Client: Which surface of the target, archease from Acidobacteriota, does this nanobody cover?

Target: MRRLLDHTADLRAEIEAPDLDALHAEAAALVRETLVGDSPVAGRVERRLAREGEDDAERFFRFVRELVYLFDAEGFLPSSARIEGDEVVVAGERFEPARHVAERQVKALTRHRFRFESGPGGARAELVFDL

Starting nanobody: QVQLQESGGGLVQAGGSLRLSCAASGRTDSLAFIGWFRQAPGKEREFVTAIMWAGVFTNYADSVKGRFTISRDNAKNTAYLQMNSLKPEDTAVYYCAGQPFRSGAKGGDLFYWGQGTQVTVSS

Consultant: It covers the end of a helix around target E74 and a stretch, mostly loop, from R94 to Q105. Numbering is sequential along each chain, with no antibody scheme. All structures and effects on binding here are computed, not measured, and reflect how a prediction model judges the interface.

Client: What does F to Y at position 33, in CDR1, do?

Consultant: It ranks far lower. Both rings rest on target F95, and Y33 also reaches P97, but binder Q99 loses hydrogen bonds to the target backbone and binder F111 leaves P97. The added hydroxyl may crowd this nonpolar spot.

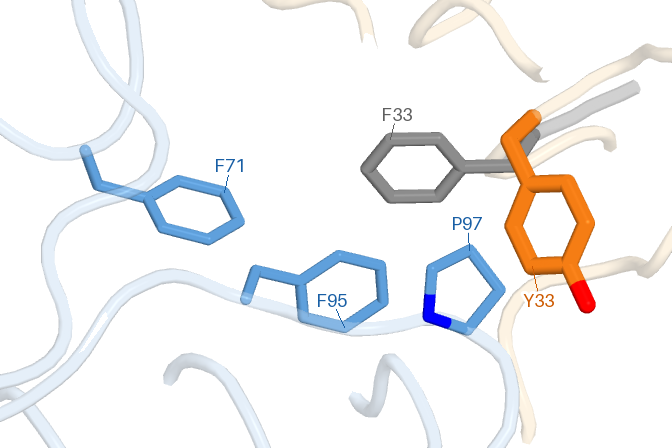
F to Y at position 33 beside target F71, F95 and P97, with the old side chain gray, the new one orange and the target blue. In every panel, a dashed line is a polar contact in that particular model; some don't hold up in repeat predictions, and the text doesn't count them.

Client: And L to V at position 110, in CDR3?

Consultant: The ranking is about the same, so the parent sequence stays. L110 touches target V101, while the shorter valine makes no lasting contact, suggesting this one matters little.

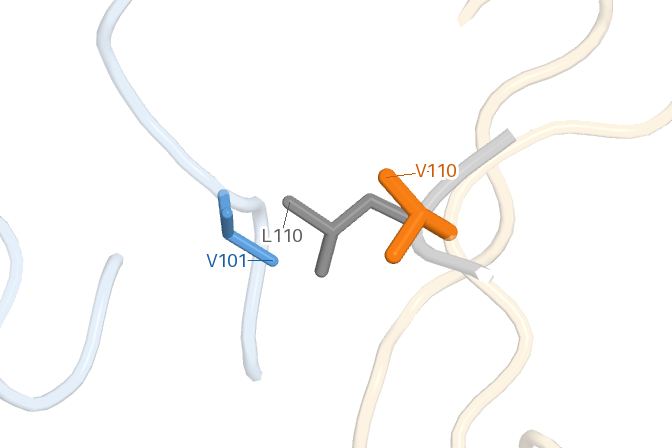
L to V at position 110, near target V101.

Client: What about Q to M at position 99 with F to Y at position 101, both in CDR3?

Consultant: The pair is expected to help and joins the parent sequence. M99 trades hydrogen bonds to the backbone of target P97, H100 and A102 for nonpolar contact with P97. Y101 lies along target A102 to Q105, as phenylalanine does, and binder F111 slips off P97. Neither change can be credited alone.

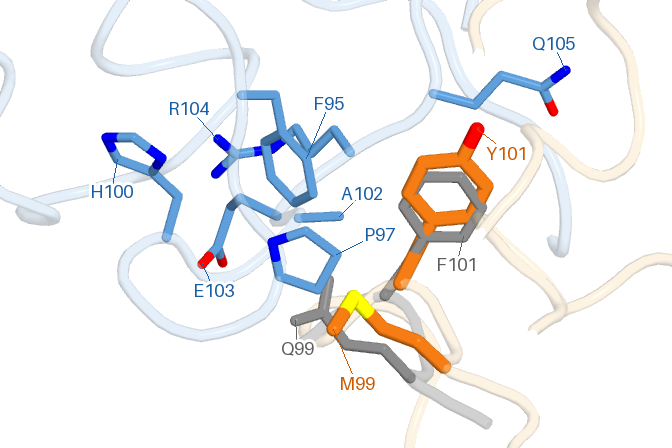
Q to M at position 99 and F to Y at position 101, with target P97 and A102 to Q105.

Client: How does A to R at position 50, in CDR2, fare?

Consultant: The calculation strongly disfavors it and finds no reliable binding arrangement. A50 only grazes target P97, and a long, charged side chain probably cannot fit there.

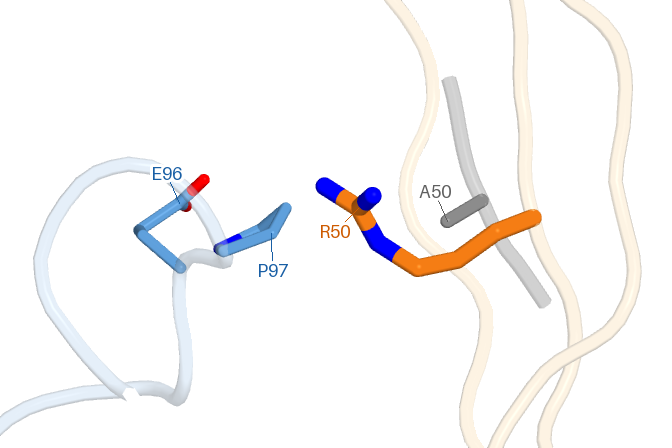
A to R at position 50, near target E96 and P97.

Client: And F to M at position 33?

Consultant: That design ranks lower. Methionine still meets target F95, but binder M52 loses target F71. A flexible chain may support this patch less well than a flat ring.

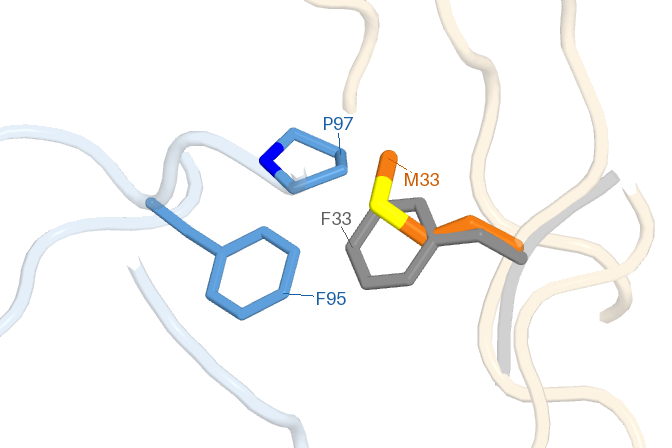
F to M at position 33, beside target F95 and P97.

Client: Suppose CDR2 takes F to W at position 57 and N to T at position 59.

Consultant: The calculation sees little difference, and neither is kept. W57 retains target E74 and G75, gives up R94, reaches F71, A73 and F95, and hydrogen bonds to the F71 backbone. T59 touches P97 but lacks asparagine's hydrogen bond to the F95 backbone, while binder M52 leaves F71 and D72. Gains and losses may cancel.

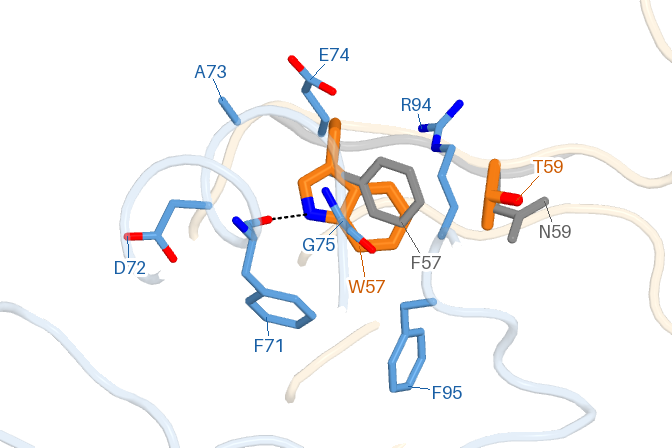
F to W at position 57 and N to T at position 59, with target F71 to G75, R94 and F95.

Client: What about N to Y at position 59?

Consultant: It is expected to hurt. The ring lies against target E96 and P97, replacing the hydrogen bond to the F95 backbone, and binder M52 loses F71. The bulk seems a poor trade for that bond.

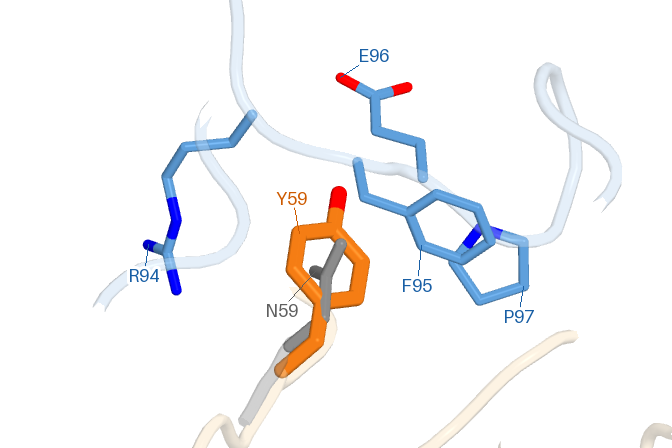
N to Y at position 59, beside target R94 to P97.

Client: And Y to V at position 101?

Consultant: It ranks much lower, with no dependable placement on the target. Tyrosine spans target A102 to Q105, and valine is presumably too small to cover that stretch.

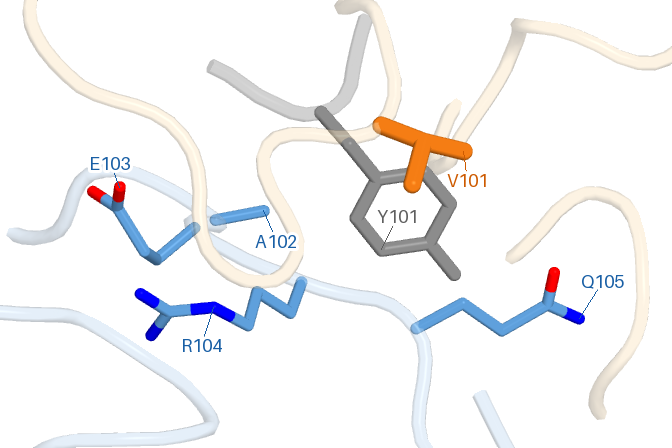
Y to V at position 101, overlaid on the parent's pose beside target A102 to Q105.

Client: How about F to Y at position 57?

Consultant: This change is favored and enters the parent sequence. The ring keeps target E74, G75 and R94, and adds contact with F95 and a hydrogen bond to its backbone. The hydroxyl plausibly anchors a ring that already fits.

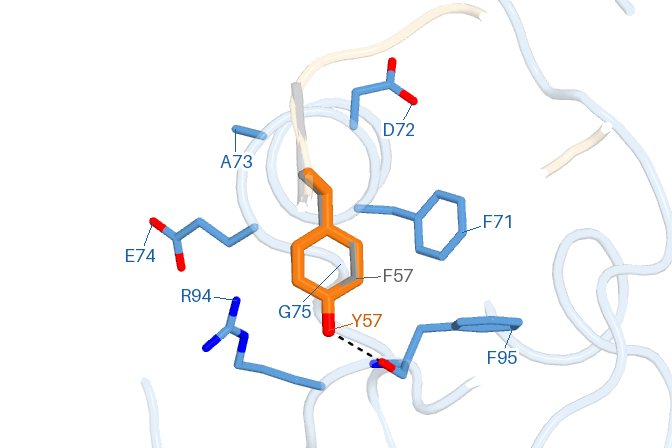
F to Y at position 57, with target E74, G75, R94 and F95.

Client: What happens with F to L at position 33 plus Y to A at position 101?

Consultant: The design ranks far lower, and the model cannot place it confidently. The rings that meet target F95 and A102 to Q105 are both gone. The valine result suggests that shrinking position 101 could be enough, but leucine's share is unknown.

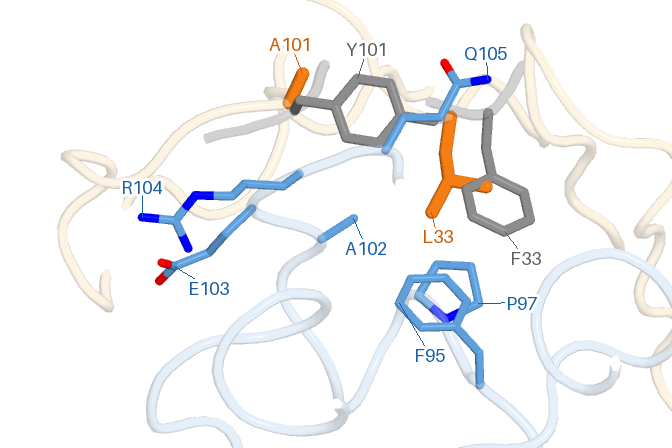
F to L at position 33 and Y to A at position 101, with target F95, P97 and A102 to Q105.

Client: And V to P at position 56, in CDR2, with F to W at position 111, in CDR3?

Consultant: Together they rank higher, and the parent sequence takes both. The old residues only brush the target, whereas P56 sits on A73 and W111 on P97. Binder F33 and A50 also gain P97, and M99 gains A102. Proline may steady its loop and tryptophan fill a gap, though their effects cannot be separated.

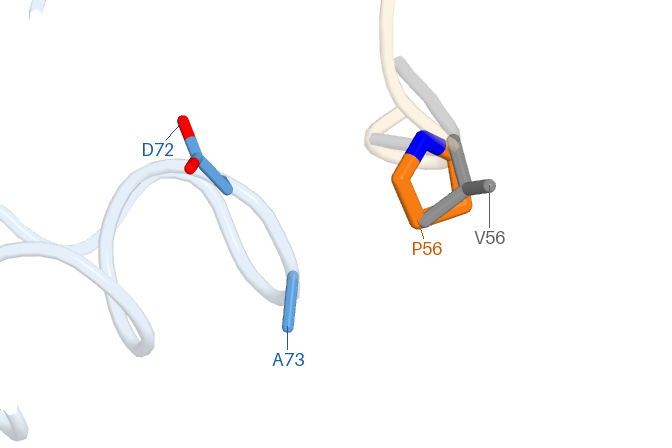
V to P at position 56, beside target D72 and A73.

Client: What of Y to D at position 57 with S to R at position 103, in CDR3?

Consultant: They are expected to hurt badly. D57 keeps target E74 and forms a salt bridge with R94, but loses G75 and F95. Binder R103, like serine, bonds to target E103 through its backbone, and G104 joins in. However, binder M52 leaves D72 and R102 no longer packs against E103. Losing the ring may outweigh the salt bridge, although arginine could share the blame.

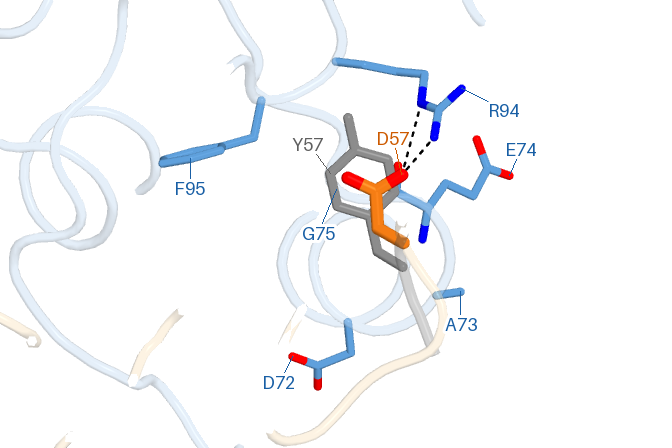
Y to D at position 57, with target D72 to G75, R94 and F95.

Client: And F to L at position 33 with Y to D at position 57?

Consultant: The pair is heavily disfavored, and the modelled nanobody sits differently. L33 lands on target A17 and P18, and D57 on P18, near the like charge of E26. Removing both rings from target F95 probably undermines the original site.

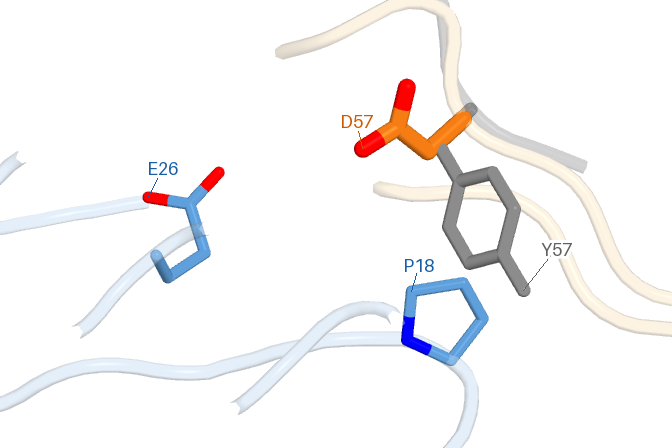
Y to D at position 57 near target P18 and E26, with the old binder overlaid on the new pose.

Client: How do M to Y at position 52, in CDR2, and R to H at position 102, in CDR3, compare?

Consultant: They rank lower. Y52 meets target F71 and D72, as methionine does. H102 keeps target V101 and backbone pairing with A102, but loses arginine's salt bridge and other contacts with E103. Binder F33, M99 and S103 also shed contacts. The lost charge pairing is a plausible cause, but it is not isolated.

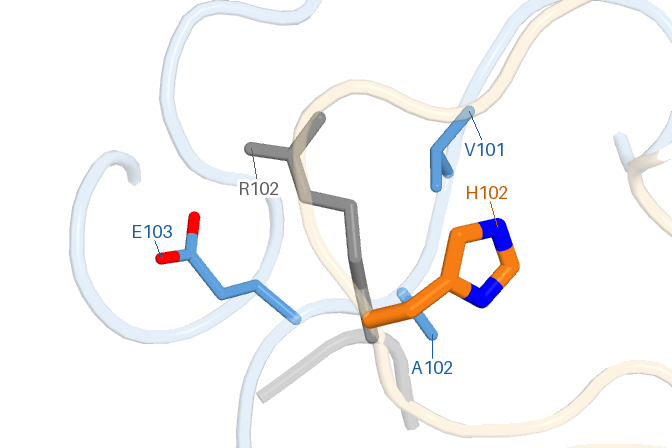
R to H at position 102, beside target V101, A102 and E103.

Client: What does F to Q at position 33 do?

Consultant: It is strongly disfavored, leaving no trustworthy pose. A polar amide is probably a poor substitute for a ring against target F95 and P97.

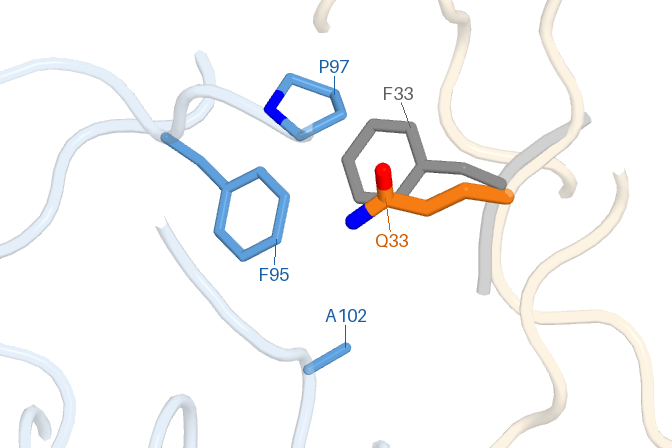
F to Q at position 33, overlaid on the parent's pose near target F95, P97 and A102.

Client: Which design ranks highest overall?

Consultant: The one with P56, Y57, M99, Y101 and W111. It ranks far above the start, with a confidently predicted interface.

Its sequence: QVQLQESGGGLVQAGGSLRLSCAASGRTDSLAFIGWFRQAPGKEREFVTAIMWAGPYTNYADSVKGRFTISRDNAKNTAYLQMNSLKPEDTAVYYCAGMPYRSGAKGGDLWYWGQGTQVTVSS

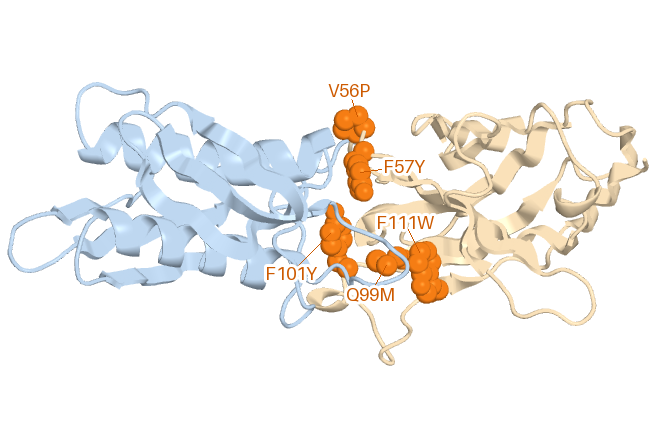
The final complex, with the target pale blue, the binder pale orange and side chains that differ from the start as orange spheres.

Client: So what does this target want from a binder?

Consultant: The predictions favor nonpolar cover over target F95 and P97, from binder F33, a small A50, and M99 and W111, which are each assessed only with a partner change. They favor tyrosine at 57, with N59 also bonding to the F95 backbone, while M52 and P56 meet the helix end. Along target A102 to Q105, they favor a ring at binder position 101, with R102 pairing with target E103. Position 110 tolerates a shorter side chain.

They disfavor replacing F33, even with tyrosine, as well as arginine at 50, tyrosine at 59 and small residues at 101. Aspartate at 57 and histidine at 102 also look risky, though both appear only in paired changes.